User: The target is a virion structural protein, possibly just one domain of it: MSDSFQKQLLSGSTSGIGIPINATTSGSANTIHTAHPTNLHECWIAFCNNSANDVLVTLAIGGTGSTNLIPLTIPAGRGLVPVINGLVYTGSVAIKAWAATTGAIVAYGFVNEIVTI

The starting antibody Fv, numbered sequentially along each chain: VH: DVQLQESGPSLVKPSQTLSLTCSVTGDTSRFNGWSWIRKFPGNRLEYMGYVFNDGNTAYNPSLKSRISITRDTSKNQYYLDLNSVTTEDTATYYCANLNLAYWGQGTLVTVSA VL: DIVLTQSPATLSVTPGNSVSLSCRASQSVGTYLHWYQQKSHESPRLLIKFASTLQSGIPSRFSGSGSGTDFTLSINSVETEDFGMYFCQQDASLPLTFGGGTKLEIK

All structures and outcomes here are computed, and nothing about binding has been measured.

What do heavy-chain Asn99Gln and light-chain Leu96Phe do?

Advisor: The modelled interaction gets much stronger, and this variant becomes the baseline. In CDR-H3, Asn99 hydrogen-bonds to the target's Thr116 backbone. The longer Gln instead bonds to target Asn39 and the Thr38 backbone, and lies against Val115 and Ile117. In CDR-L3, Phe96 keeps leucine's contact with target Pro37 and adds Thr38.

The pose shifts, and heavy-chain Arg30 gains a salt bridge to target Asp3 while a few other contacts go. Extra reach plausibly helps at both positions, but neither change can be credited alone.

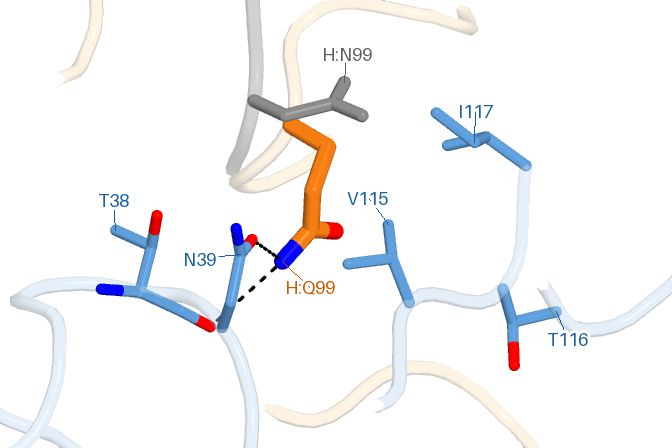
Heavy-chain Asn99Gln, with the old side chain gray, the new one orange, and target Thr38, Asn39, Val115, Thr116 and Ile117 blue. Each close-up shows one of several predicted models, with close polar atoms joined by dashes; a bond that most other predictions lack is treated as absent in the text.

User: What about heavy-chain Asn32Ile and Tyr50Arg with light-chain Phe50Glu?

Advisor: That ranks far worse. In CDR-H2, Tyr50 hydrogen-bonds to the target's Pro37 backbone and rests on Thr38, whereas Arg only grazes the surface. In CDR-L2, Glu50 gives up phenylalanine's contact with target Val115 and puts a negative charge near Glu113, probably causing repulsion. Ile32 in CDR-H1 makes only faint contact, as Asn does.

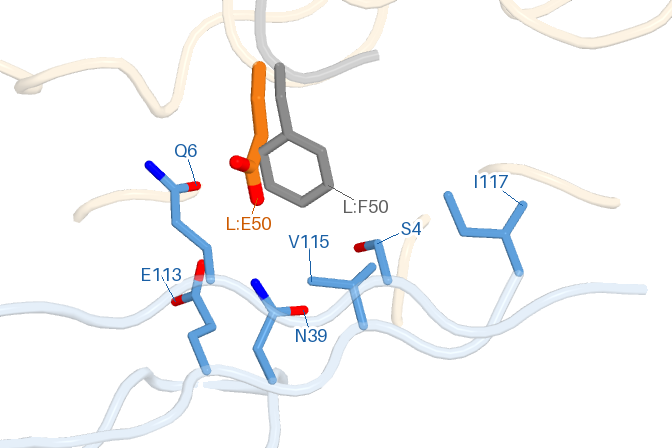
Light-chain Phe50Glu near target Asn39, Glu113, Val115 and Ile117.

User: And heavy-chain Tyr50Asp with light-chain Phe50Trp and Phe96Leu?

Advisor: This also ranks far worse. No reliable pose emerges, so the new contacts are unknown. The changes remove two rings from target Pro37 and Thr38 and enlarge the one beside Val115, and any of these could be responsible.

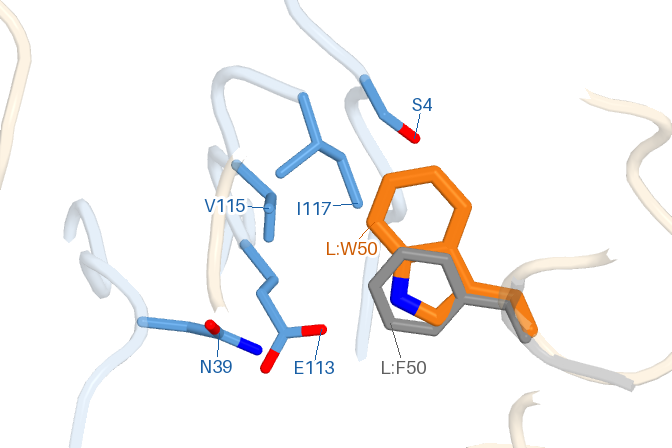
Light-chain Phe50Trp, laid onto the baseline pose, near target Asn39, Glu113, Val115 and Ile117.

User: What happens with heavy-chain Asn56Gln alone?

Advisor: The ranking is about the same, and the baseline stays. Neither amide at this CDR-H2 position makes steady contact with the target, so the added length seems to have nothing to reach.

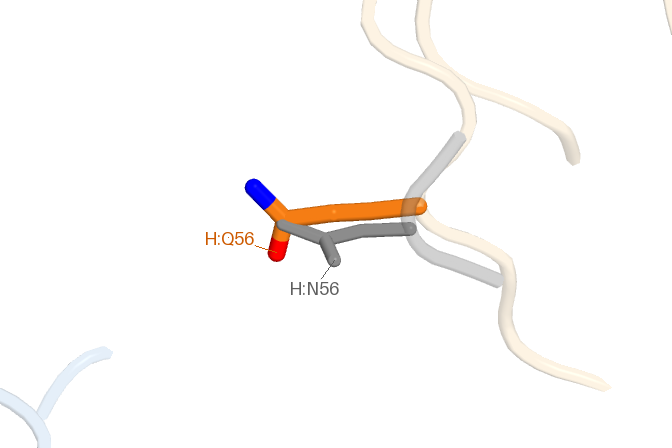
Heavy-chain Asn56Gln, with no target residue close enough to draw.

User: How about heavy-chain Arg30Lys and Tyr50Val with light-chain Phe96Leu?

Advisor: The modelled interaction gets much weaker, with no dependable pose. Arg30 in CDR-H1 touches target Met1 and Thr116 and pairs with Asp3. Lysine keeps the charge, though not the broad guanidinium group. The two rings at target Pro37 and Thr38 are gone too, so lysine's own effect is unclear.

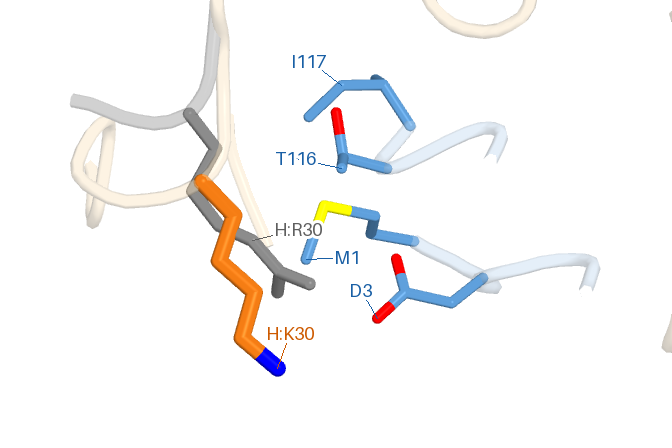
Heavy-chain Arg30Lys near target Met1, Asp3, Thr116 and Ile117.

User: What of heavy-chain Tyr50Leu and Phe52Tyr with light-chain Tyr32Arg?

Advisor: The variant ranks worse. Leu50 merely brushes target Thr38 and cannot bond to the Pro37 backbone. Tyr52, also in CDR-H2, takes over that bond and keeps phenylalanine's contact with target Gly91, but loses Thr90. In CDR-L1, Tyr32 hydrogen-bonds to target Gln8 and Glu113 and leans on His36. Arg bonds to His36 and forms a salt bridge with Glu113, but misses Gln8. The new polar contacts apparently do not cover the losses.

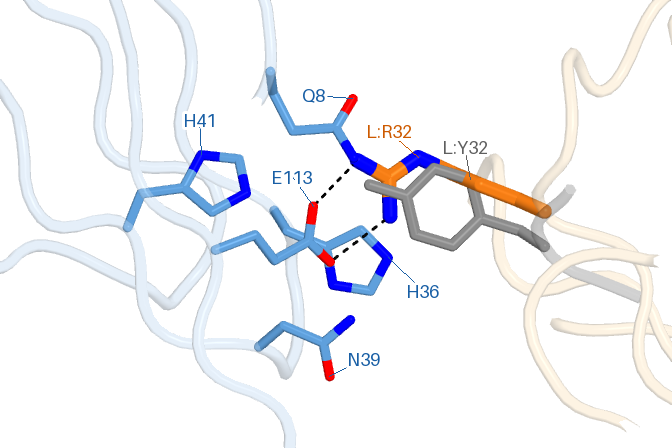
Light-chain Tyr32Arg near target Gln8, His36 and Glu113.

User: What does heavy-chain Asn32Arg do?

Advisor: It ranks better and becomes the baseline. Asn32 hardly reaches target Leu40, while Arg lies against it and hydrogen-bonds to the Thr38 backbone. The gain likely comes from pairing a long hydrocarbon stretch with a tip that donates hydrogen bonds.

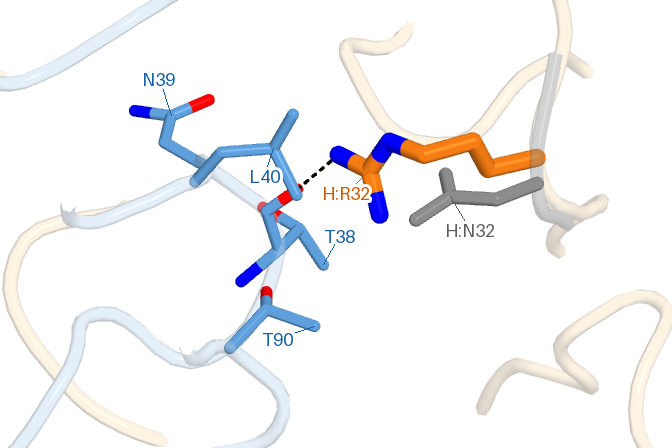
Heavy-chain Asn32Arg near target Thr38, Asn39, Leu40 and Thr90.

User: And heavy-chain Tyr102Ile?

Advisor: The modelled interaction becomes far weaker, and the pose is uncertain. Tyr102 in CDR-H3 only skims target Ile117, so its contacts do not explain a loss this large. The ring may help support the loop.

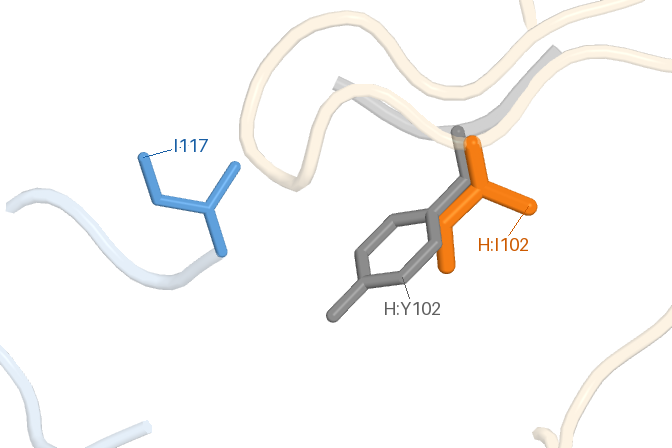
Heavy-chain Tyr102Ile, laid onto the baseline pose, beside target Ile117.

User: How do heavy-chain Phe31Tyr and Ala58Ser fare?

Advisor: They leave the ranking essentially unchanged and are not kept. Each adds a hydroxyl, in CDR-H1 and CDR-H2 respectively, but neither position has a steady target contact before or after.

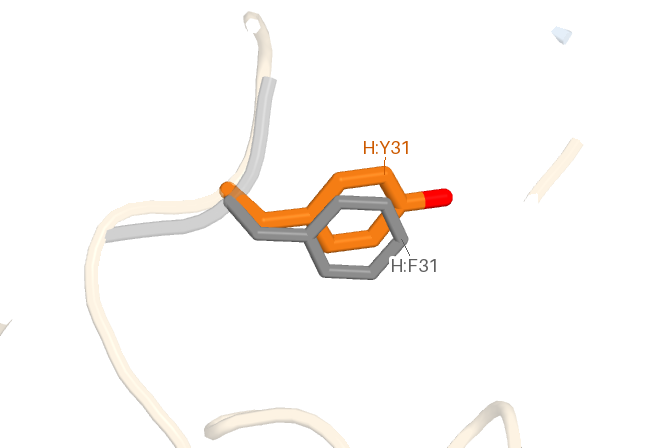
Heavy-chain Phe31Tyr, with no target residue within drawing range.

User: What if heavy-chain Phe31Tyr comes with light-chain Gly30Lys and Phe50Pro?

Advisor: The modelled interaction gets stronger, and all three changes enter the baseline. Tyr31 now just reaches target Ile117, and heavy-chain Arg30 gains contact with Thr116. Light-chain position 30, in CDR-L1, has no steady contact either way, and Pro50 loses phenylalanine's contact with target Val115. These contacts hardly account for the gain, and no single change can claim it, but the light-chain Phe50 ring appears dispensable here.

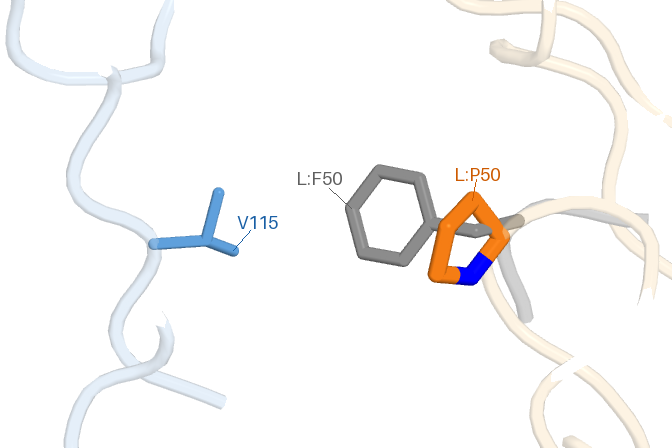
Light-chain Phe50Pro beside target Val115.

User: What about heavy-chain Phe52Ser with light-chain Asp91Leu?

Advisor: This variant ranks far worse. Phe52 covers target Thr90 and Gly91, while the small Ser makes no steady contact. Leu91 in CDR-L3 keeps aspartate's hydrogen bond to target His36, which uses the binder's backbone. The pose shifts, and heavy-chain Arg32 loses target Thr38 and Leu40. The missing ring is a plausible cause, though Leu91 may contribute.

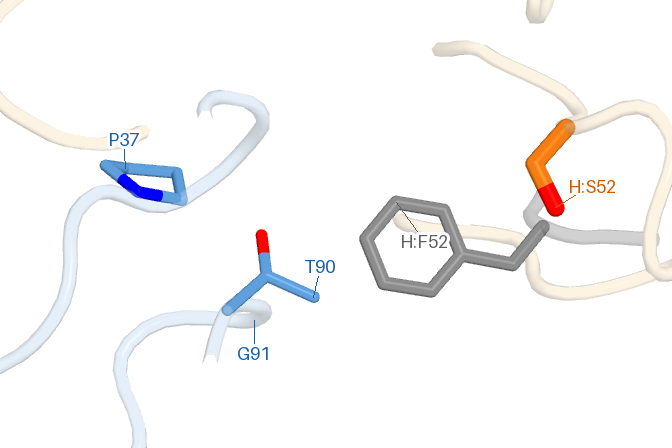
Heavy-chain Phe52Ser near target Pro37, Thr90 and Gly91.

User: And heavy-chain Tyr31Phe with Arg32Leu?

Advisor: The pair ranks worse. Phe31 trades a faint touch on target Ile117 for contact with Met1. Leu32 still meets target Leu40 but cannot bond to the Thr38 backbone. That suggests arginine's polar tip matters, although position 31 changes too.

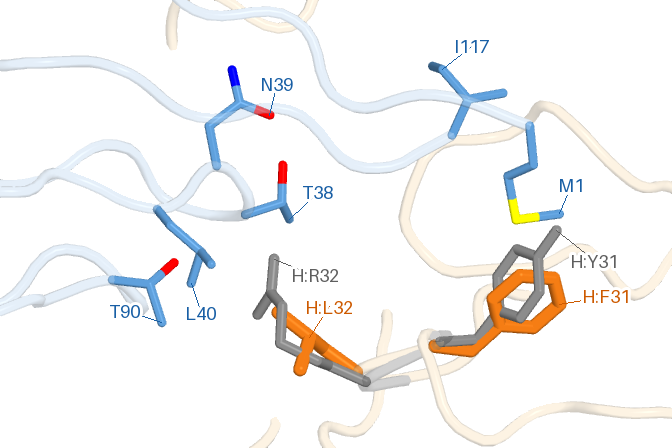
Heavy-chain Arg32Leu and Tyr31Phe near target Met1, Thr38, Leu40 and Ile117.

User: What do heavy-chain Arg30Tyr and Tyr102His with light-chain Phe96Leu do?

Advisor: Together they weaken the modelled interaction. Tyr30 keeps target Met1 but loses Thr116 and the Asp3 salt bridge. Tyr102 rests on target Ile117 in this baseline, and the smaller His only grazes it. Leu96 has no steady hold on target Pro37 or Thr38. All three lose contact, so the cost may be shared.

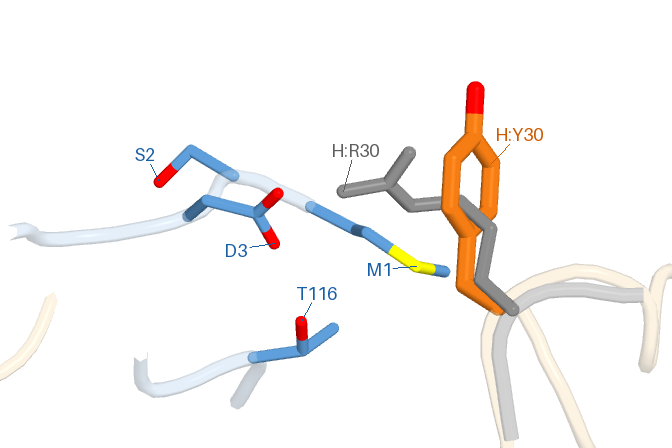
Heavy-chain Arg30Tyr near target Met1, Ser2, Asp3 and Thr116.

User: What about light-chain Tyr32Ala alone?

Advisor: It ranks worse. Alanine loses the hydrogen bonds to target Gln8 and Glu113 and the ring's contact with His36 and Glu113. Heavy-chain Arg32 and Gln99 gain bonds to target Thr116, apparently too little to compensate.

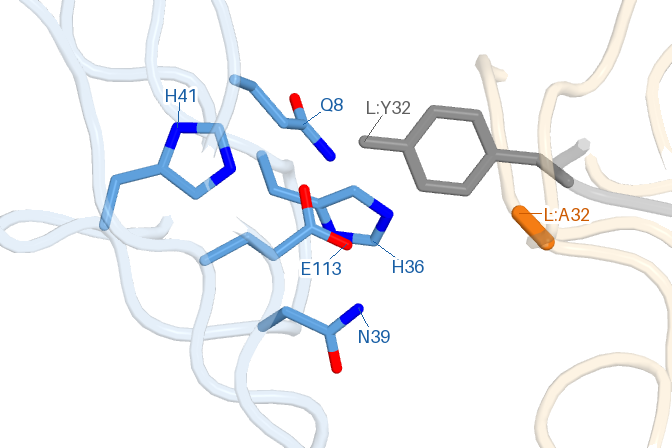
Light-chain Tyr32Ala near target Gln8, His36 and Glu113.

User: And light-chain Tyr32Lys?

Advisor: Again the modelled interaction is weaker. Lysine touches target His36 and forms a salt bridge with Glu113, but loses Gln8, and heavy-chain Arg30 slips off target Met1 and Thr116. A complementary charge seems a poor substitute for tyrosine's ring and hydroxyl.

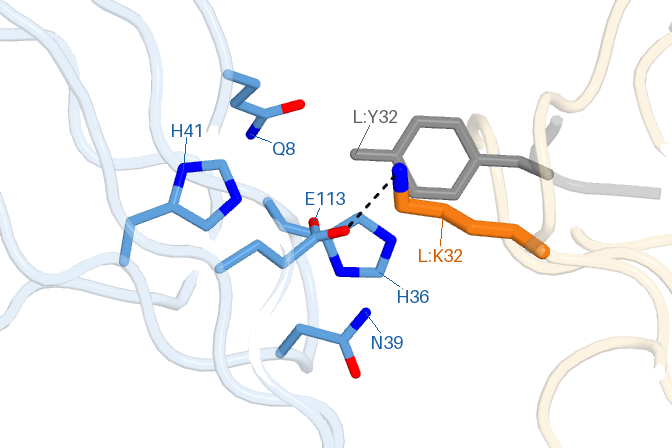
Light-chain Tyr32Lys near target Gln8, His36 and Glu113.

User: Which design is best overall, and what does this target want?

Advisor: The best carries heavy-chain Phe31Tyr, Asn32Arg and Asn99Gln with light-chain Gly30Lys, Phe50Pro and Leu96Phe. It ranks far better than the start, with a confidently predicted interface: VH: DVQLQESGPSLVKPSQTLSLTCSVTGDTSRYRGWSWIRKFPGNRLEYMGYVFNDGNTAYNPSLKSRISITRDTSKNQYYLDLNSVTTEDTATYYCANLQLAYWGQGTLVTVSA VL: DIVLTQSPATLSVTPGNSVSLSCRASQSVKTYLHWYQQKSHESPRLLIKPASTLQSGIPSRFSGSGSGTDFTLSINSVETEDFGMYFCQQDASLPFTFGGGTKLEIK

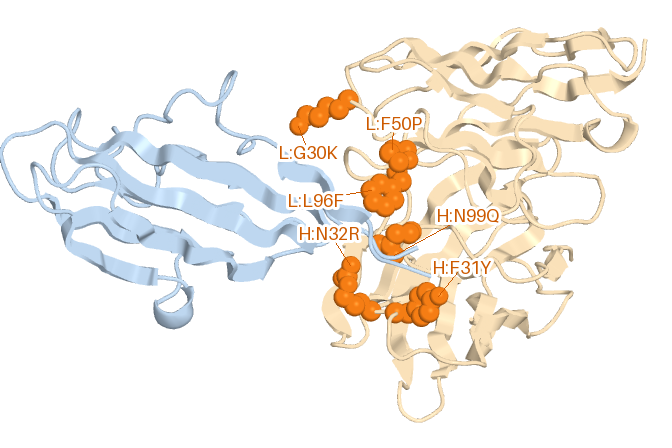
The final complex, with the target pale blue, the binder pale orange and side chains that differ from the start as orange spheres.

The predictions favor surrounding the target loop from His36 to Leu40 with rings and long hydrogen-bond donors. Heavy-chain Tyr50 and light-chain Phe96 cover target Pro37 and Thr38, helped by heavy-chain Leu98 and light-chain Leu94. Heavy-chain Arg32 and Gln99 both bond to the target's Thr38 backbone.

Around that loop, they favor light-chain Tyr32 for target Gln8, His36 and Glu113, and heavy-chain Tyr102 beside target Ile117, both supported by single changes. They also favor heavy-chain Phe52 over target Thr90 and Gly91, and the positive heavy-chain Arg30 opposite target Asp3.

They disfavor replacing those rings with small, aliphatic or charged side chains, and possibly placing an acid near target Glu113. The evidence for heavy-chain Arg30, Tyr50, Phe52 and Gln99, light-chain Phe96 and that acid comes only from combined changes, so it is less certain.